# Editing a minibinder against a Lentimicrobium carbohydrate binding domain

The target is a carbohydrate binding domain from Lentimicrobium.

Target sequence: MRGILSMIPAIVLLSACGNPPEANQPEKPQIVEIITDLENPDSLLAAQPLAWKNGSTLREGMAFSGKFASHLDAENEYSFVFEQKLGYISTLLPARITYEAQVYSEKPAPGGYMVVSIDDKGYYQSYPIADFFARGGDWRKVRSTYELPDSLEPADLIKVYIWNNRESELLVDDISLQFELIPEKKQ

Starting binder: GISEEELRRLYEKVVKNLPLTEEEKKKIVEANLKGPQPVPLGNIEVEITITLEGDDVDTKVTIRPRKQ

Modelled complex:
Amino acid sequence: MRGILSMIPAIVLLSACGNPPEANQPEKPQIVEIITDLENPDSLLAAQPLAWKNGSTLREGMAFSGKFASHLDAENEYSFVFEQKLGYISTLLPARITYEAQVYSEKPAPGGYMVVSIDDKGYYQSYPIADFFARGGDWRKVRSTYELPDSLEPADLIKVYIWNNRESELLVDDISLQFELIPEKKQ
Amino acid sequence: GISEEELRRLYEKVVKNLPLTEEEKKKIVEANLKGPQPVPLGNIEVEITITLEGDDVDTKVTIRPRKQ
């Protein structure tokens, strides 16, 4: 008998385990945070459990940290994208997500939006980045928080990214996603 | 202290949403006394913070791509 599952990283197995009772403490959130500084693009794209997409935007050059950032322009409307089934993130479903990133803009009021979508549930929400900029020529930490619908399922696909709507040239770096999870029910 | 192998075992239990004993939770807290202790699990690194006294967050799991 060959146990192929013993070779799979523990995180890949989260979606297969179900909801054990240890996460059922009363109403305190559990947090899963997924972060990247966009360095080592080949390794980053190979890290399947993290499900990052749109790596063609990753370019060496000006960056907030390290050497690589995601480049948006008229031809590249979408940043580096987190795209994953909820059940692969955790056996618990999220109630809220917080997105943070470092964003560079030459312009003092850049067009662009921090987007979360879950198409299978008709959820789409975006927030502008312009409010975080006082002047151009600098990096600003942008942040958005999304209250998710209560109808989510493990097979639902979530996408998280910045979209420039062809209004701006942007650099994006140091991405952080924070999922606040719904606690398990009492036994 | 806790061995690297034992810490990896505990981190795998948390990631799999498996129960920890109070002693196991204490070991994770003690392993992180000087700051987050990243633990490699396959192609990712995982950091786990556990709050033993009631506050707004009981467990935080941070996941990043593994450095080479």

Nothing here has been assayed: all structures and effects on binding are a model's predictions.

## The strand beside target Glu33

The first variant is Thr62→Lys, in the binder's third strand, where threonine hydrogen-bonds to target Glu33 and rests against it and Ile35. Predicted affinity falls, so the starting design remains the parent, the best design so far. The variant cannot be placed reliably on the target. Lysine could complement Glu33 in charge, but a compact, strand-favoring residue may matter more.

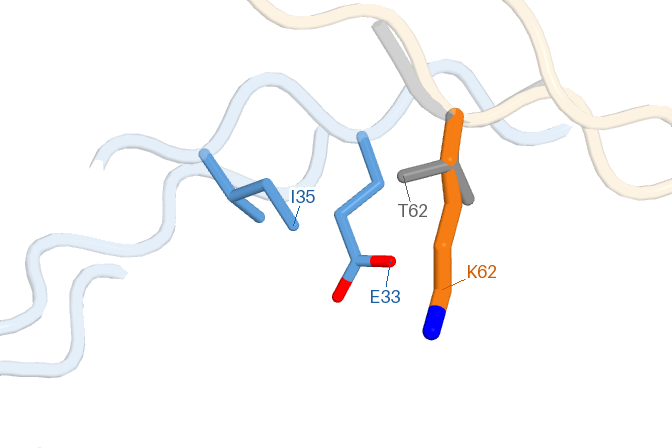
Thr62→Lys is overlaid on the parent's pose, with the old side chain gray, the new one orange, and target Glu33 and Ile35 blue. Dashes in these pictures mark polar contacts in a single prediction; the text follows the consensus of the predictions, so the two can differ.

Lys60→Arg changes a residue that lies against target Ile31 and Glu33 and forms a salt bridge with the latter. Predicted affinity is about the same, and Lys60 stays. The pose shifts, but arginine keeps the salt bridge and the Ile31 contact, suggesting that either positive side chain serves.

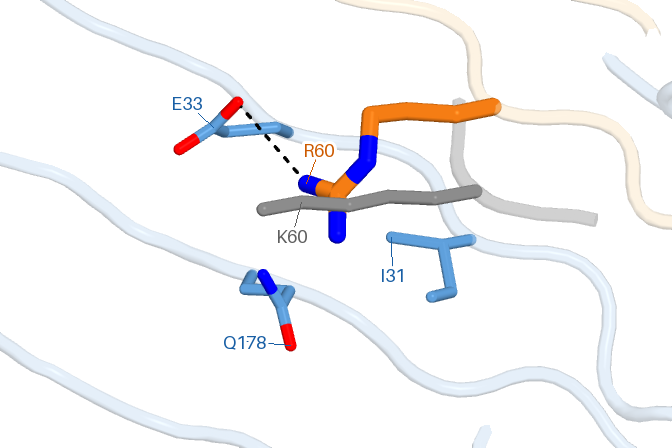
Lys60→Arg is shown with target Ile31, Glu33 and Gln178.

## The first helix and the following loop

Leu10→Tyr alters a first-helix position with no persistent target contact. The edit is expected to enhance affinity greatly, and this variant becomes the parent. Tyrosine has no persistent contact here either, but the binder repositions. Its Val14 and Asn17 gain backbone hydrogen bonds to target Gln30 and Ser90, respectively, and its Lys16 gains a salt bridge with target Glu184. The benefit therefore seems indirect, perhaps because the larger ring changes how the helix sits.

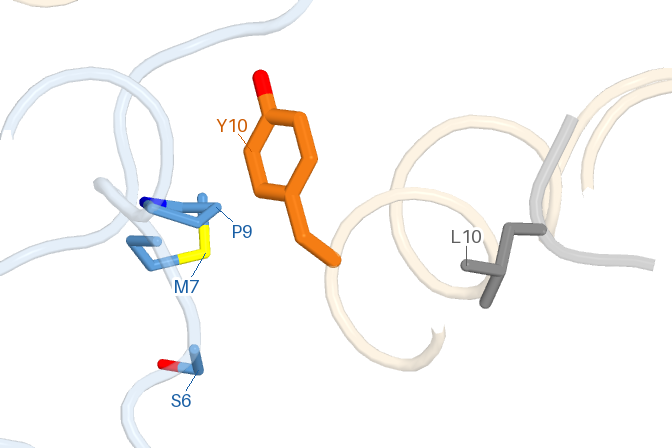
Leu10→Tyr is shown near target Ser6, Met7 and Pro9, with the earlier binder overlaid on the new pose.

Asn17→Lys edits a loop residue that hydrogen-bonds to target Ser90 and Thr91, largely through backbone, and touches Leu92. The predicted effect is neutral, and the edit is dropped. In a shifted pose, lysine retains the backbone bonds, reaches target Gln30 and forms a salt bridge with Glu27. These additions may merely offset the lost side-chain bond to Thr91.

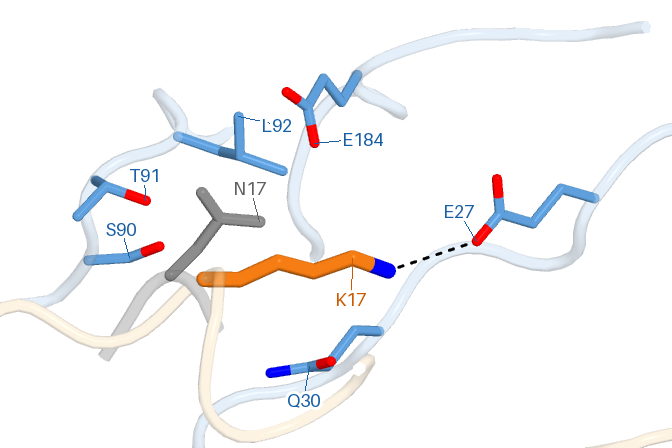
Asn17→Lys appears among target Glu27, Gln30, Ser90, Thr91 and Leu92.

## The sheet and the helices

Ile44→Gly removes a second-strand side chain that sits against target Pro49 and Leu50. The variant is predicted to bind far worse and is discarded. No dependable binding arrangement emerges. Glycine probably both uncovers this nonpolar patch and loosens the strand.

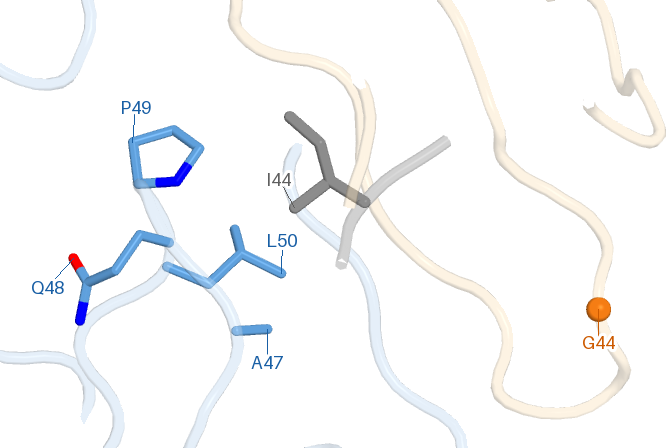
Ile44→Gly is overlaid on the parent's pose beside target Ala47, Gln48, Pro49 and Leu50.

Thr62→Tyr puts an aromatic ring in place of the threonine that bonds to target Glu33 and touches Ile35. Predicted affinity falls sharply, so Thr62 stays. The model finds no convincing placement for this variant. Tyrosine keeps a hydroxyl but holds it much farther out and, like lysine, may be too long for the site.

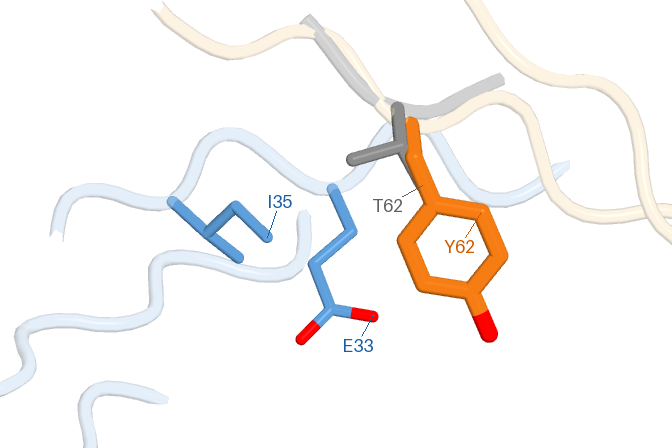
Thr62→Tyr is shown with target Glu33 and Ile35.

Lys27→Leu changes a second-helix residue that has no consistent contact with the target. The predicted effect is strongly negative, and the parent is retained. The binder's placement becomes uncertain, which the contacts do not explain. An effect on the binder's own fold is possible.

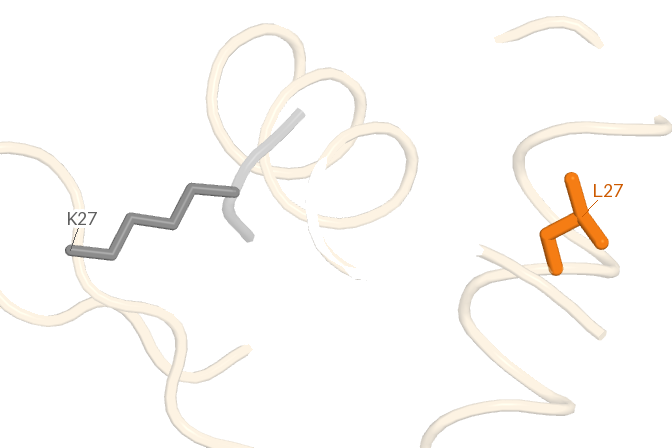
Lys27→Leu is overlaid on the parent's pose, with no target residue near enough to draw.

Lys13→Arg replaces a first-helix residue that only grazes target Glu27. The variant is level with the parent by the score and is not kept. The pose shifts, and arginine forms a salt bridge with target Glu22. Pairing with a target loop may gain little if water competes for the charges.

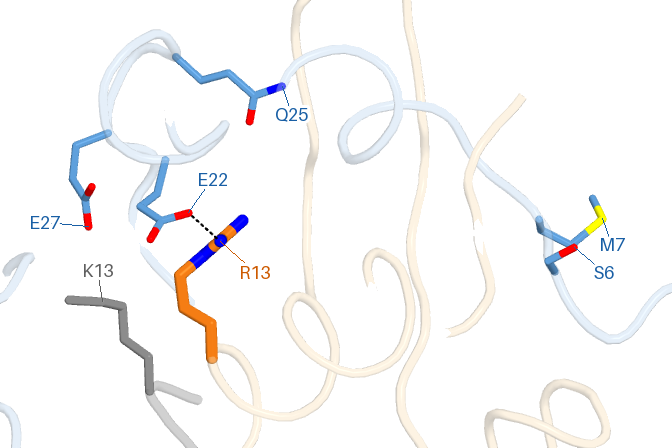
Lys13→Arg appears near target Glu22, Gln25 and Glu27.

## The strand pairing

Val61→Ile enlarges a third-strand residue whose backbone hydrogen-bonds to the backbones of target Ile31 and Glu33. Predicted affinity rises, and the parent now carries Leu10→Tyr/Val61→Ile. Isoleucine preserves the pairing and adds contact with target Gln30 and Val32. Its extra carbon plausibly improves packing while keeping the beta-branching, a fork next to the backbone, that suits strands.

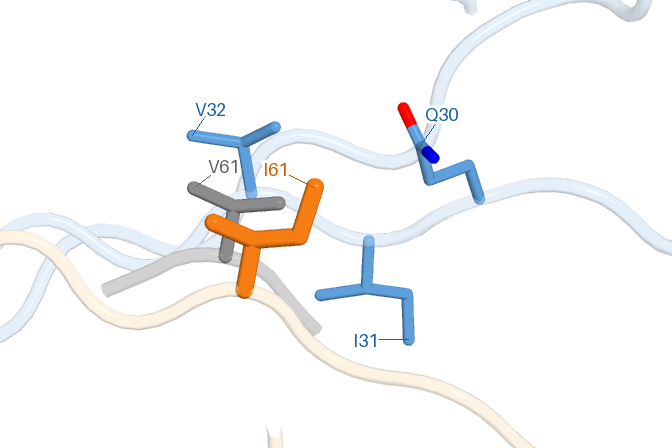
Val61→Ile is shown with target Gln30, Ile31 and Val32.

Thr62→Asn substitutes another small polar residue for the threonine lying against target Glu33 and Ile35. The variant is far inferior by the score and is set aside. Asparagine only brushes Glu33, losing the hydrogen bond and the Ile35 contact, while binder Tyr10 loses a contact it has with target Leu14 in this parent. Taken with lysine and tyrosine, this suggests that the site favors threonine's combination of branching, methyl group and short-reach hydroxyl.

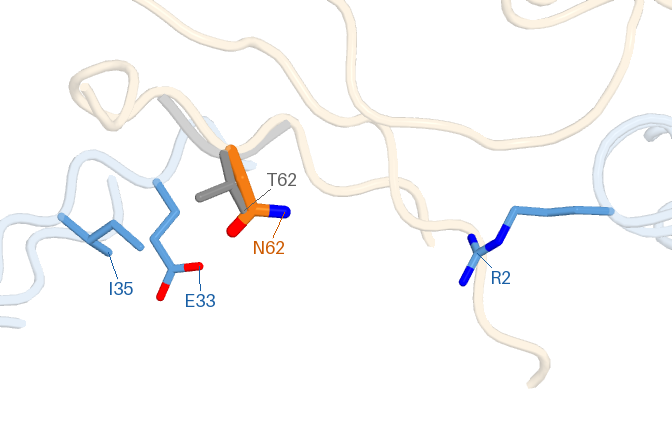
Thr62→Asn appears with target Arg2, Glu33 and Ile35.

Asp58→Asn neutralizes a third-strand residue that forms a salt bridge with target Lys28. Predicted affinity hardly moves, and the parent stands. Asparagine holds no lasting contact, while binder Thr59 gains a backbone bond with target Ile31. Either the salt bridge contributes little or the new bond compensates.

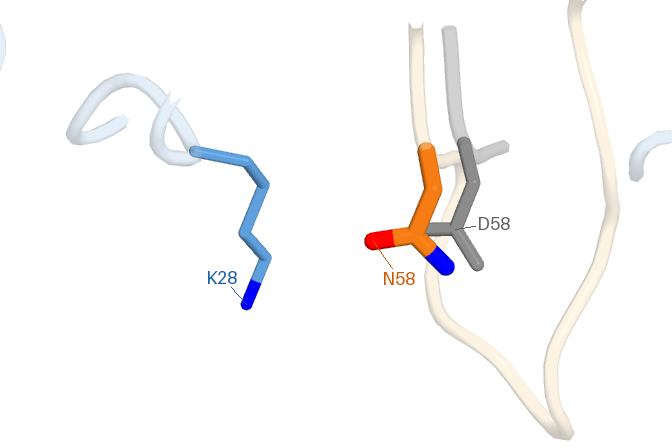
Asp58→Asn is shown beside target Lys28.

Thr59→Leu edits the next strand residue, which has only a glancing contact with target Ile31. The edit is expected to reduce affinity and is not adopted. Leucine reaches target Gln30, but binder Lys13 loses its salt bridge with target Glu27. That loss, or leucine's weaker preference for strands, may outweigh the added packing.

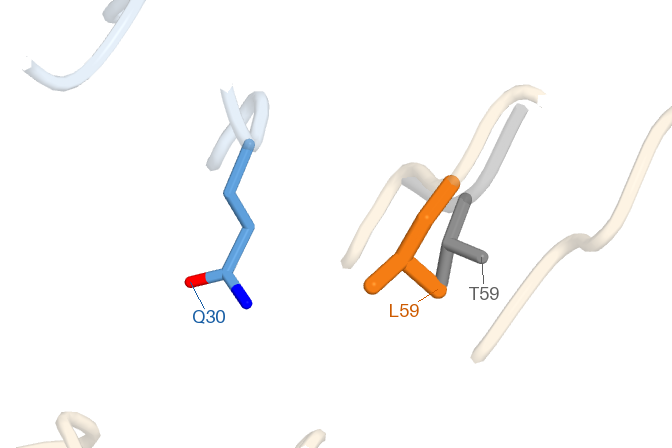
Thr59→Leu is shown beside target Gln30.

## Contacts around target Thr91 and Leu13

Asn17→Tyr returns to the loop residue that bonds to target Ser90 and Thr91 and touches Leu92. The variant is predicted to bind about as well as the parent, so Asn17 stays. Tyrosine keeps the backbone bonds and hydrogen-bonds to target Glu184, while binder Ile61 loses contact with target Gln30. As with lysine, the backbone seems to matter more here than the side chain.

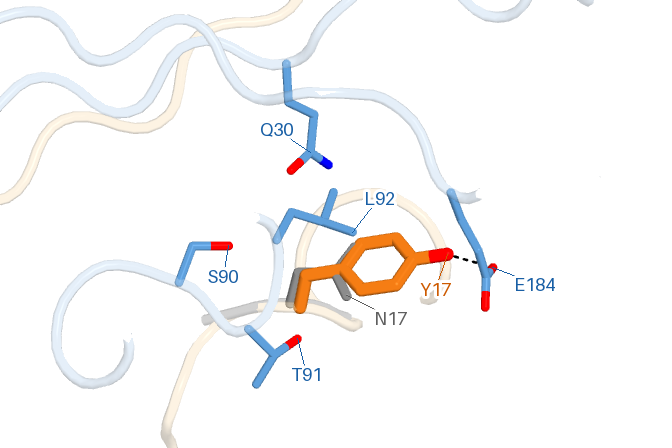
Asn17→Tyr appears among target Gln30, Ser90, Thr91, Leu92 and Glu184.

Leu7→Ile reshapes a first-helix side chain resting on target Ala10 and Leu14. The predicted effect is negligible, and the edit is left out. Isoleucine meets target Leu13 instead, apparently an even trade of nonpolar contacts.

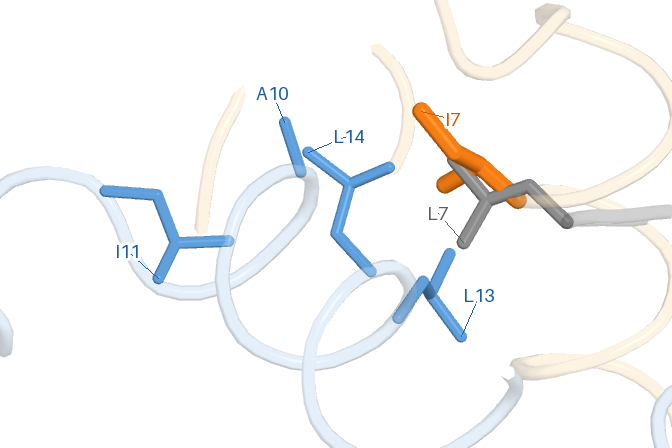
Leu7→Ile is shown with target Ala10, Ile11, Leu13 and Leu14.

Leu52→Val shortens a second-strand residue that leans on target Leu13. Predicted affinity holds steady, and Leu52 remains. Valine scarcely reaches Leu13, which suggests that close packing from this position adds little.

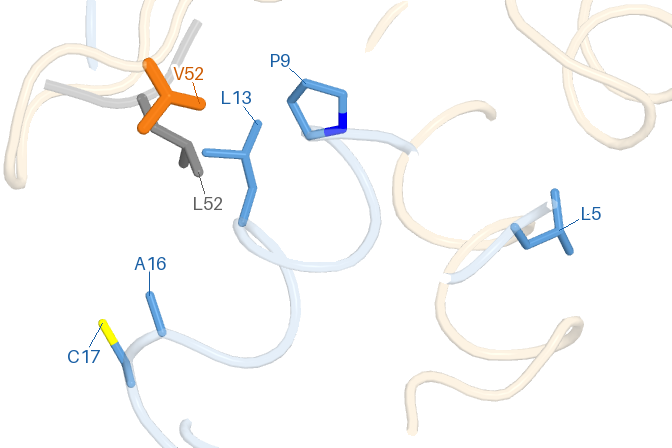
Leu52→Val appears near target Pro9, Leu13, Ala16 and Cys17.

## Along the second and third strands

Ile63→Val trims a residue whose backbone pairs with target Glu33 and Ile35. The variant is predicted to bind worse, so Ile63 is retained. Valine keeps the pairing and even touches target Leu50, leaving the result unexplained by the contacts.

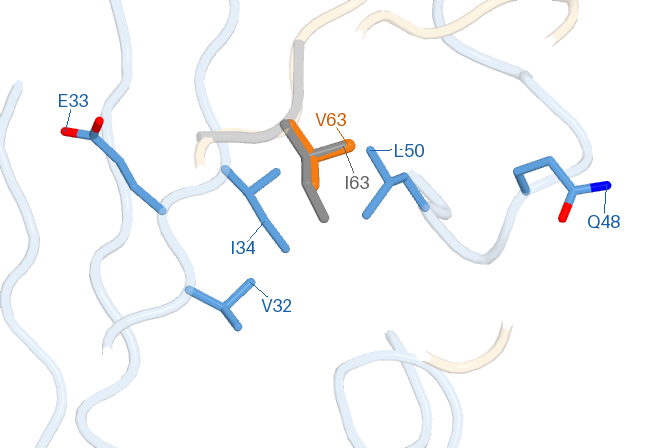
Ile63→Val is shown with target Val32, Glu33, Ile34 and Leu50.

Ile50→Val makes the same substitution in the second strand, at a residue touching target Leu13. The variant is comparable by the score, and the parent is unchanged. Valine still meets Leu13, and binder Leu52 picks up target Cys17, so the smaller side chain seems sufficient.

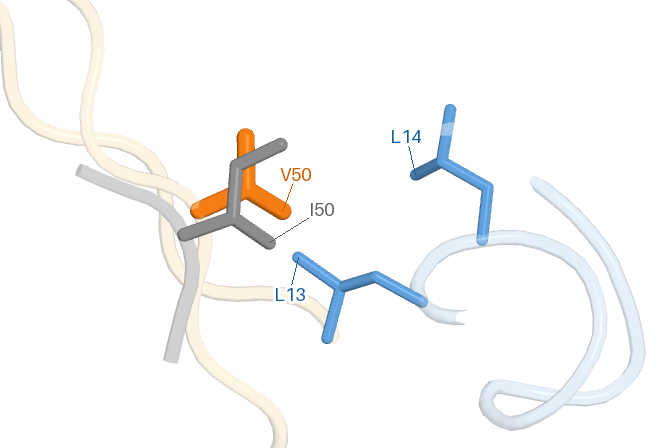
Ile50→Val is shown beside target Leu13 and Leu14.

Asp58→Arg reverses the charge of the residue paired with target Lys28. Predicted affinity rises, and the edit joins the parent. Despite the nearby like charge, arginine lies against target Lys28 and Ile31 and hydrogen-bonds to the backbone of Pro29. The pose shifts: binder Glu6, Glu53 and Asp56 meet target Pro20, Lys28 and Pro26, respectively, while binder Tyr10 leaves target Leu14. Since asparagine makes little difference here, the gain probably comes from arginine's reach and the accompanying shift more than from removing the negative charge.

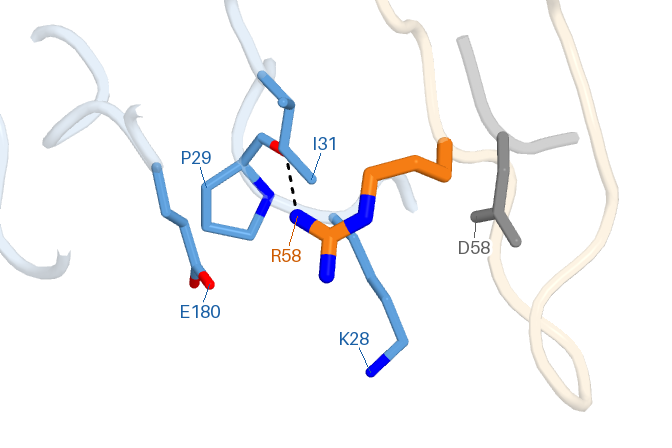
Asp58→Arg appears with target Lys28, Pro29, Ile31 and Glu180.

## The whole interface

The best design carries Leu10→Tyr/Asp58→Arg/Val61→Ile. It is predicted to bind far better than the starting binder, and its interface is modelled with confidence.

Final binder: GISEEELRRYYEKVVKNLPLTEEEKKKIVEANLKGPQPVPLGNIEVEITITLEGDDVRTKITIRPRKQ

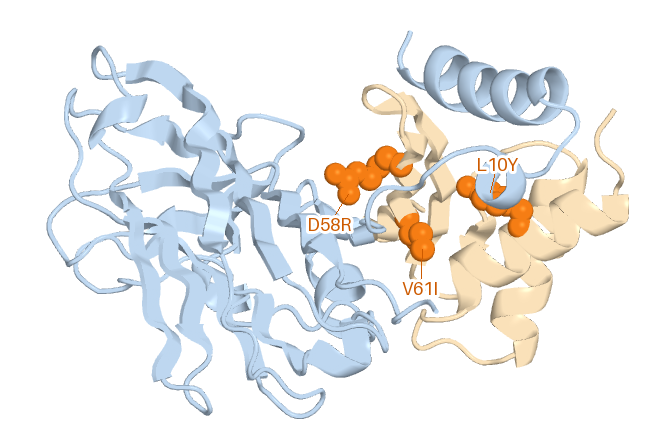
The final complex shows the target in pale blue, the binder in pale orange, and side chains that differ from the start as orange spheres.

The predictions favor a binder that pairs a strand with target Ile31 through Ile35, using the backbones of binder residues 59, 61 and 63. Beta-branched side chains suit this stretch: threonine at 59, isoleucine over valine at 61 and 63, and especially threonine at 62, against target Glu33 and Ile35. Either lysine or arginine at binder position 60 complements Glu33, and arginine is preferred at 58, where reach appears to count for more than charge pairing.

Beyond that strand, the predictions favor tyrosine at binder position 10, nonpolar bulk at 44 against target Leu50, and a loop backbone at 17 that meets target Ser90 and Thr91. Conservative edits at binder positions 7, 13, 50 and 52 are tolerated without predicted gain. The edits to avoid are lysine, tyrosine or asparagine at 62, glycine at 44, leucine at 59, valine at 63, and leucine at 27, even though Lys27 lies away from the target.